The nanobody covered a stretch of β-sheet on a bacterial DUF3887 domain-containing protein, together with the edge of a helix and the loop at the target's C-terminal end. Every structure and every effect on binding described here was computed, and none was measured.

Target sequence: MLLTEEEFKSTFPKDGFVNVTQSAQNFNEKEFDEYVRNNLVEALGKMHIGYVYDAKDGTYRHVTFITEVKNIHYIVVLDLKNKKIAGHFVLDLNKEYGL

Starting nanobody: QVQLVESGGGLVQAGDSLRLSCAASGRTSSIYSIAWFRQAPGKEREFVAAIIWETEDTYYADSVRGRFTISKDNAKNTVNLRMNSLKSEDTAIYYCAAGTRKNPHLVPYEKALDYWGQGTQVTVSS

Residues are numbered sequentially along each chain, without an antibody numbering scheme. In the starting model, the binder's CDR2 lay across the target's strands at N19, Y51 and Y53. CDR3 placed P104 and H105 among largely aromatic target side chains, then ran along the C-terminal loop. Each variant was made from the best design so far, the baseline, and compared with it.

The first variant, Y109->N/E110->P/L113->Y in CDR3, ranked about level with the baseline. The binder's Y109 had rested against target L93, K95 and Y97 and hydrogen-bonded to the loop's backbone, whereas the smaller asparagine bonded to target H73. Positions 110 and 113 had no steady contact before or after. The pose shifted, and binder F47 took up contact with target Y51 as binder Y59 lost it. Gains and losses seemed to cancel, and the swaps were not kept.

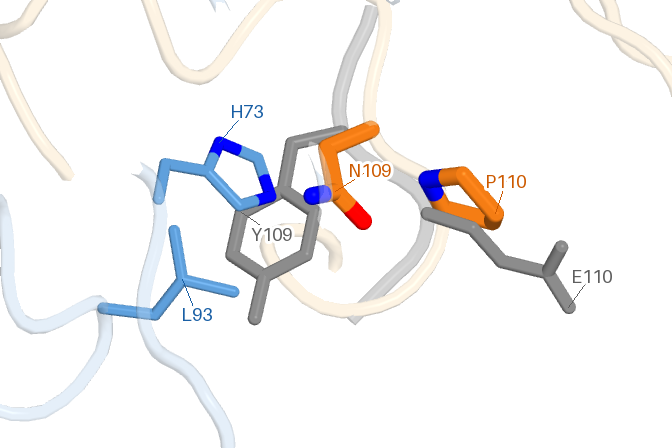
Y109->N and E110->P near target H73 and L93, with the old binder laid onto the new pose; in the close-ups, old side chains are gray, new ones orange and target residues blue. These views use one predicted model apiece and draw its polar contacts as dashes; some don't hold up in repeat predictions, and the text doesn't count them.

With P104->W, predicted binding was much weaker. The proline in CDR3 had sat against target F17 and Y53, and with tryptophan the binder could not be placed reliably. A large indole may not have fitted there, and losing proline would also have loosened the loop's backbone.

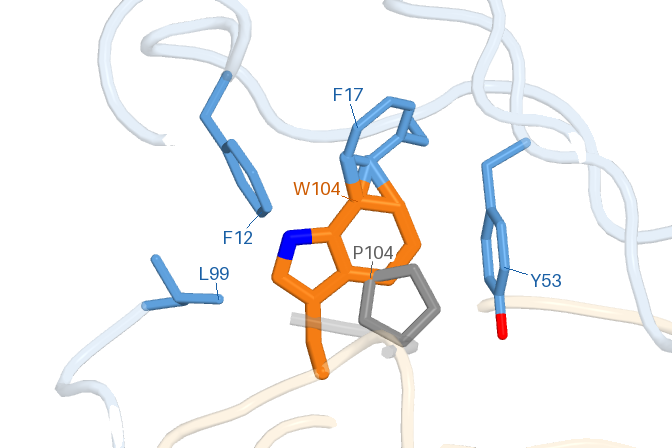
P104->W with target F12, F17, Y53 and L99.

D57->K, in CDR2, ranked far lower than the baseline. The aspartate had lain against target N19, whose amide suits a short polar neighbor. Lysine lengthened the side chain and reversed its charge, and either change could have been why no dependable complex emerged.

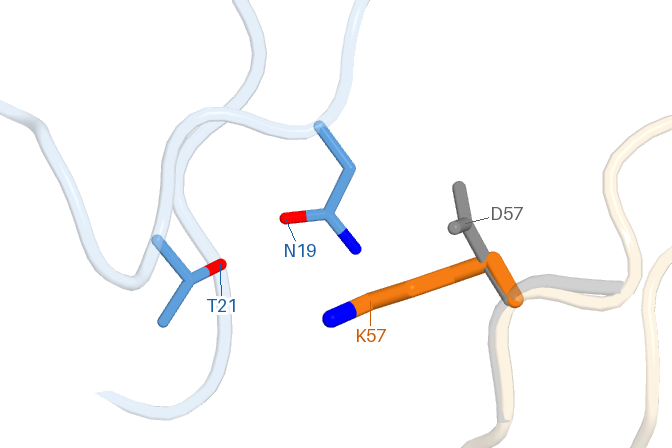
D57->K near target N19 and T21, with the variant laid onto the earlier design's pose.

Swapping K111->L in CDR3 greatly weakened predicted binding. The lysine had leaned on target N94 and hydrogen-bonded to its backbone. A leucine side chain cannot donate such a bond and probably made a poor neighbor for this polar loop, though the model was too uncertain to show where it went.

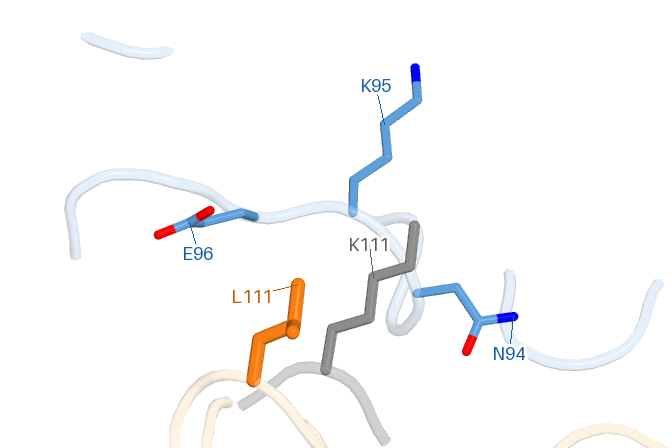
K111->L beside target N94, K95 and E96.

The variant P104->F fell far down the ranking. Phenylalanine might have been expected to stack with target F17 and Y53, which the proline had touched, but it gave no convincing binding mode. Together with tryptophan, it suggested that this spot needed proline's compactness or rigidity more than another aromatic ring.

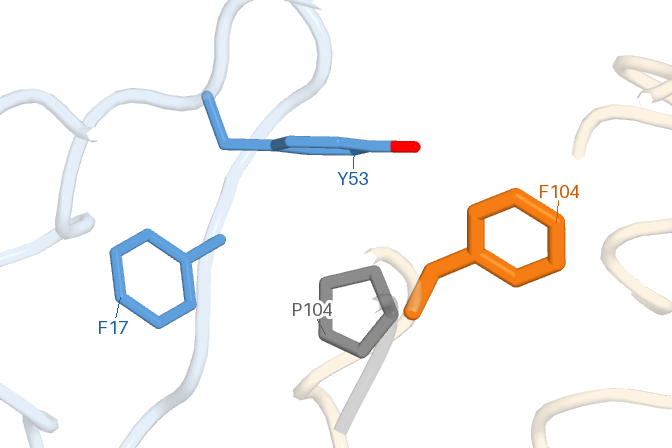
P104->F with target F17 and Y53.

For D57->G, predicted binding was weaker. Removing the side chain ended the contact with target N19, and farther away binder Y109 lost its hydrogen bond to the backbone of target E96. The complex still formed in the model, so an empty position seemed less disruptive than lysine, but the aspartate evidently contributed something.

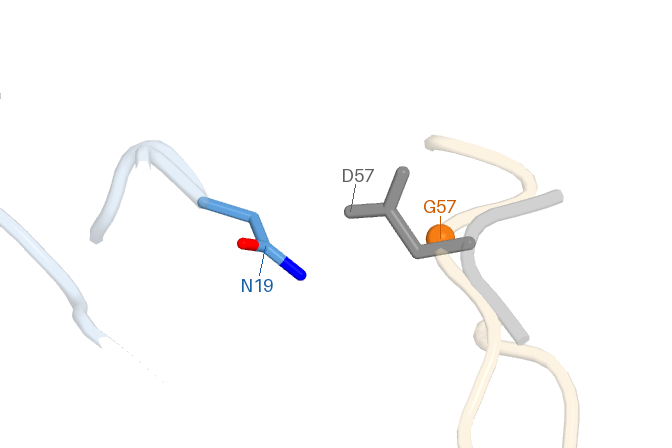
D57->G next to target N19.

Y59->F/E110->P/K111->N ranked higher and became the baseline. In CDR2, phenylalanine kept the ring contacts with target Y51 and Y53 but gave up the tyrosine's hydrogen bond to Y53, which bonded to binder D57 instead. In CDR3, the new proline grazed target L93, where glutamate had made no steady contact. Asparagine at 111 traded the lysine's hold on target N94 for a hydrogen bond to the backbone of L93. This variant alone could not apportion the credit among the swaps.

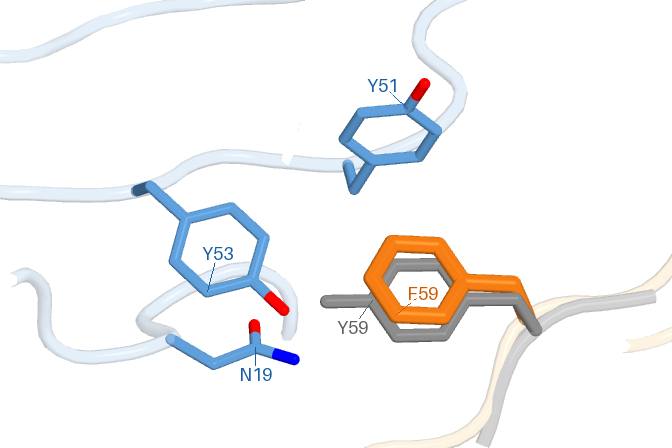
Y59->F with target N19, Y51 and Y53.

L113->M strengthened predicted binding and was carried forward too. Neither leucine nor methionine at this CDR3 position touched the target steadily, but binder P108 now settled against target L93. The methionine may have altered how the loop sat, although the contacts did not establish that.

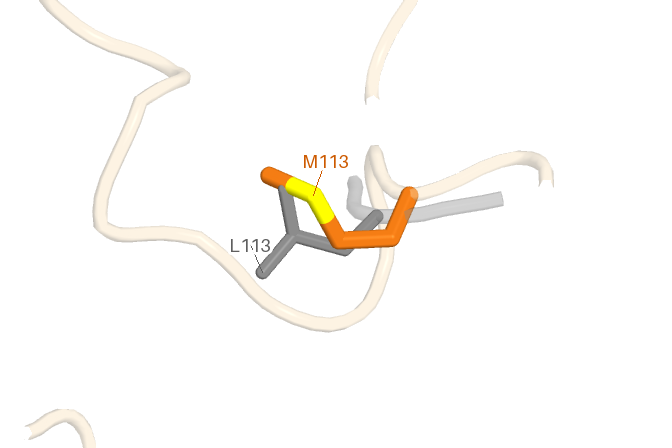
L113->M, with no target residue close enough to be drawn.

The reversal F59->Y ranked far lower. Tyrosine kept the contacts with target Y51 and Y53 and regained its hydrogen bond to Y53, while binder D57 lost its own. This isolated the hydroxyl: in this baseline, phenylalanine was much preferred. The likely reading was that binder positions 57 and 59 competed for target Y53, and that the charged aspartate was the better partner.

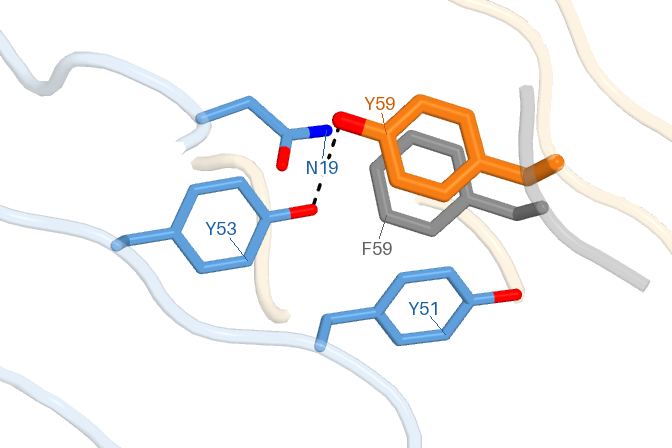
F59->Y with target N19, Y51 and Y53.

Predicted binding became much weaker with H105->Y. The CDR3 histidine had occupied a pocket formed by target F8, F12, H62 and I75, hydrogen-bonding to H62. Tyrosine left the binder without a trustworthy placement, perhaps because its longer side chain overfilled the pocket and put its polar group beyond H62.

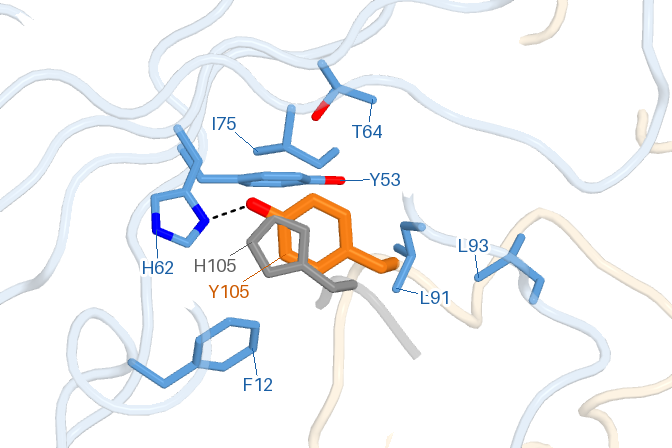
H105->Y among target F12, Y53, H62, T64, I75, L91 and L93.

H105->K also ranked far below the baseline, and its complex could not be modelled with confidence. Lysine would have brought a long, positively charged side chain into largely nonpolar surroundings. It also could not accept a hydrogen bond from target H62, as histidine might have done.

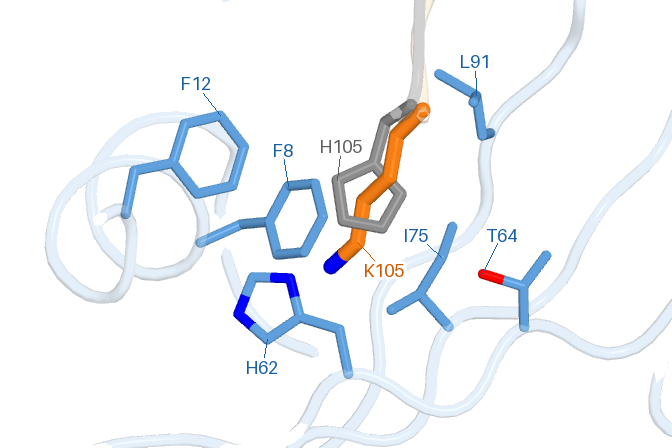
H105->K among target F8, F12, H62, T64, I75 and L91, with the variant laid onto the earlier design's pose.

Putting lysine back, N111->K, made predicted binding much weaker. By this point the asparagine only skimmed the target from L93 to E96, and the lysine merely brushed target N71 without recovering its original bond to N94. Such faint contacts did not explain so large a drop. They did leave asparagine as the preferred residue in the altered loop.

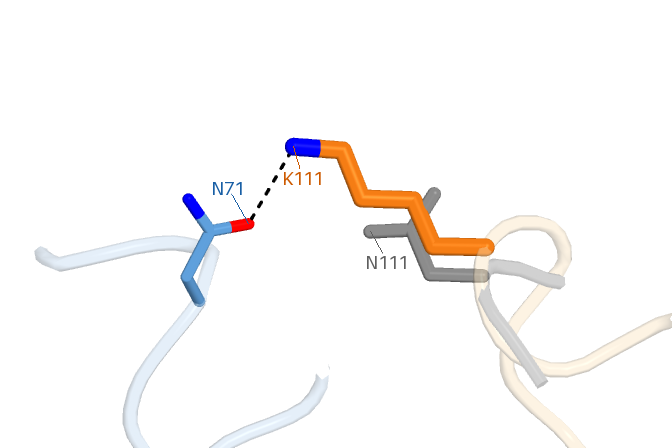
N111->K near target N71, with the old binder laid onto the new pose.

The swap D57->S ranked far lower. The aspartate had been both touching target N19 and hydrogen-bonding to Y53, and with serine no reliable pose was found. Serine is polar but shorter and uncharged, so it probably could not serve both partners. Lysine, glycine and serine had each fared worse than aspartate, pointing to a need for the carboxylate itself.

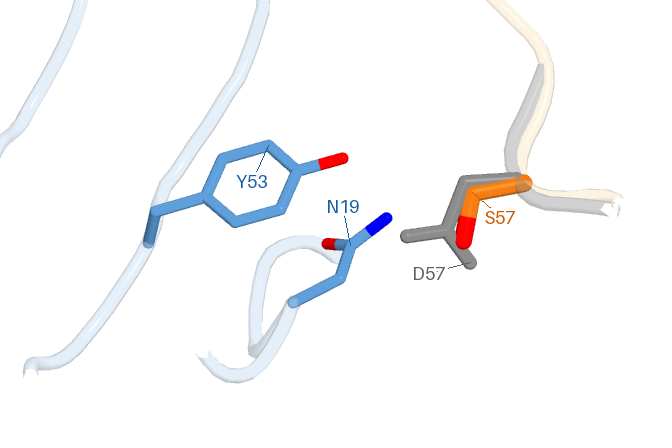
D57->S near target N19 and Y53, with the variant laid onto the earlier design's pose.

With F59->I, predicted binding weakened sharply. Isoleucine still reached target Y51 but not Y53, and the bond from binder D57 to Y53 disappeared as well. Being hydrophobic was apparently not enough, and the flat ring may have helped hold Y53 where the aspartate could meet it.

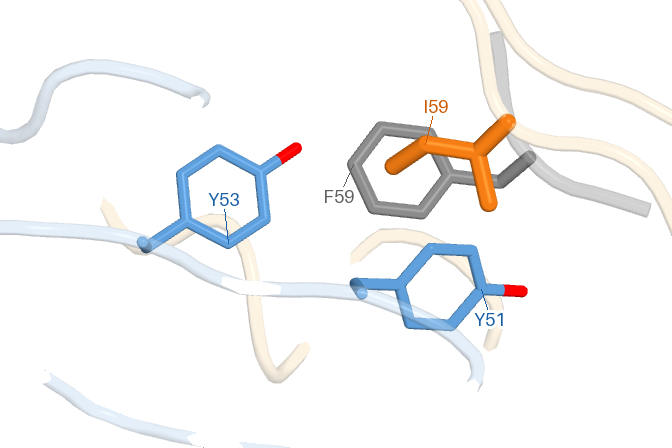
F59->I with target Y51 and Y53.

F59->V/R101->M/P108->V ranked lower than the baseline. In a shifted pose, valine at 59 touched target N19, Y51 and Y53. Methionine at 101 lay against target E96 and Y97, where arginine had only grazed the chain's end, and position 108 moved from target L93 to Y51. Binder D57 left N19 and Y53 for the backbone of target F17 and a salt bridge with target K56, while framework E46 lost its salt bridge to target K70. The new contacts seemed not to repay those lost, but no single swap could be blamed.

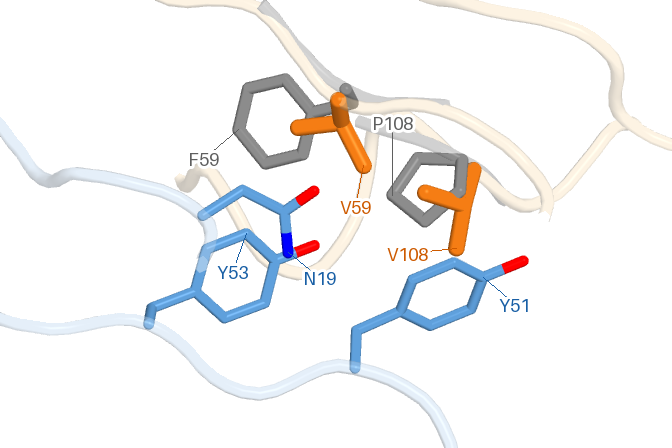
F59->V and P108->V with target N19, Y51 and Y53, the old binder laid onto the new pose.

For F59->L/P104->W/H105->Q, predicted binding was far weaker. These swaps changed the residues facing target Y51 and Y53, F17, and the H62 pocket all at once, and the model settled on no credible arrangement. Tryptophan at 104 had already been very costly alone, so little could be concluded about the leucine or glutamine.

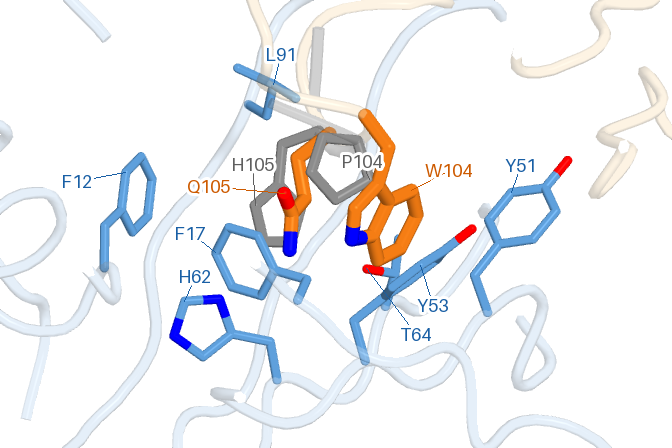
H105->Q and P104->W with target F12, F17, Y51, Y53, H62, T64 and L91, the variant laid onto the earlier design's pose.

H105->D ranked far higher and became the baseline. Aspartate kept the contacts with target F8, H62 and I75, including the hydrogen bond to H62, and let go of F12. Nearby, binder N103 moved from target F12 to F17 and R101 gained a bond to the backbone of target L99, while Y109 stopped resting against target K95. Set beside tyrosine and lysine, this suggested that the pocket preferred a short hydrogen-bond acceptor for H62, even a charged one.

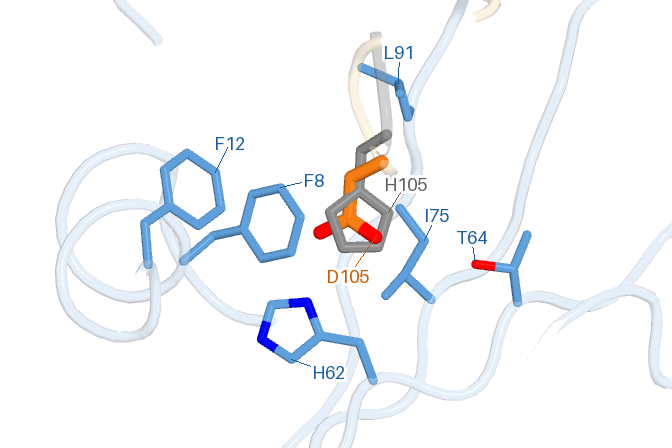
H105->D among target F8, F12, H62, T64, I75 and L91.

That variant was the best overall. It carried Y59->F/H105->D/E110->P/K111->N/L113->M, ranked far above the starting nanobody and had a confidently predicted interface.

Final nanobody: QVQLVESGGGLVQAGDSLRLSCAASGRTSSIYSIAWFRQAPGKEREFVAAIIWETEDTFYADSVRGRFTISKDNAKNTVNLRMNSLKSEDTAIYYCAAGTRKNPDLVPYPNAMDYWGQGTQVTVSS

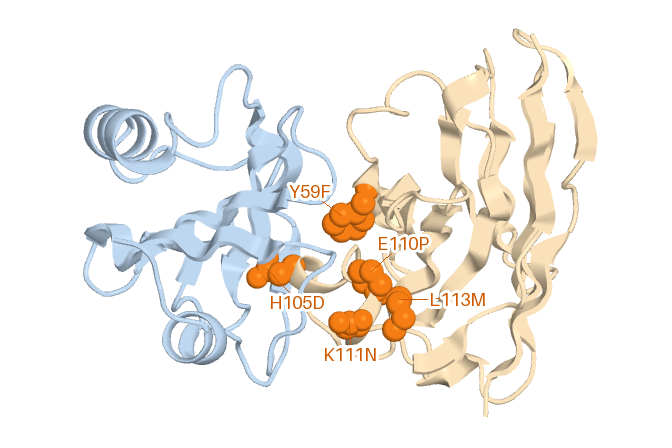
The whole final complex, with the target pale blue, the binder pale orange and the side chains that differ from the start as orange spheres.

On the target's sheet, the predictions favored aspartate at binder position 57, bonding to N19 and Y53, beside a phenylalanine at 59 lying against Y51 and Y53. In CDR3 they favored a compact proline at 104 against target F17 and Y53, and aspartate at 105 to meet target H62 between F8 and I75. Along the C-terminal loop, the best model had binder P108, Y109 and P110 gathered around target L93, with Y109 and R101 bonding to the loop's backbone, although none of these was tested alone. Asparagine at 111 and methionine at 113 were also preferred despite little direct contact, and framework E46 paired with target K70. The predictions argued against large aromatics at 104, tyrosine or lysine at 105, a competing hydroxyl or an isoleucine at 59, leucine or a return to lysine at 111, and giving up the carboxylate at 57.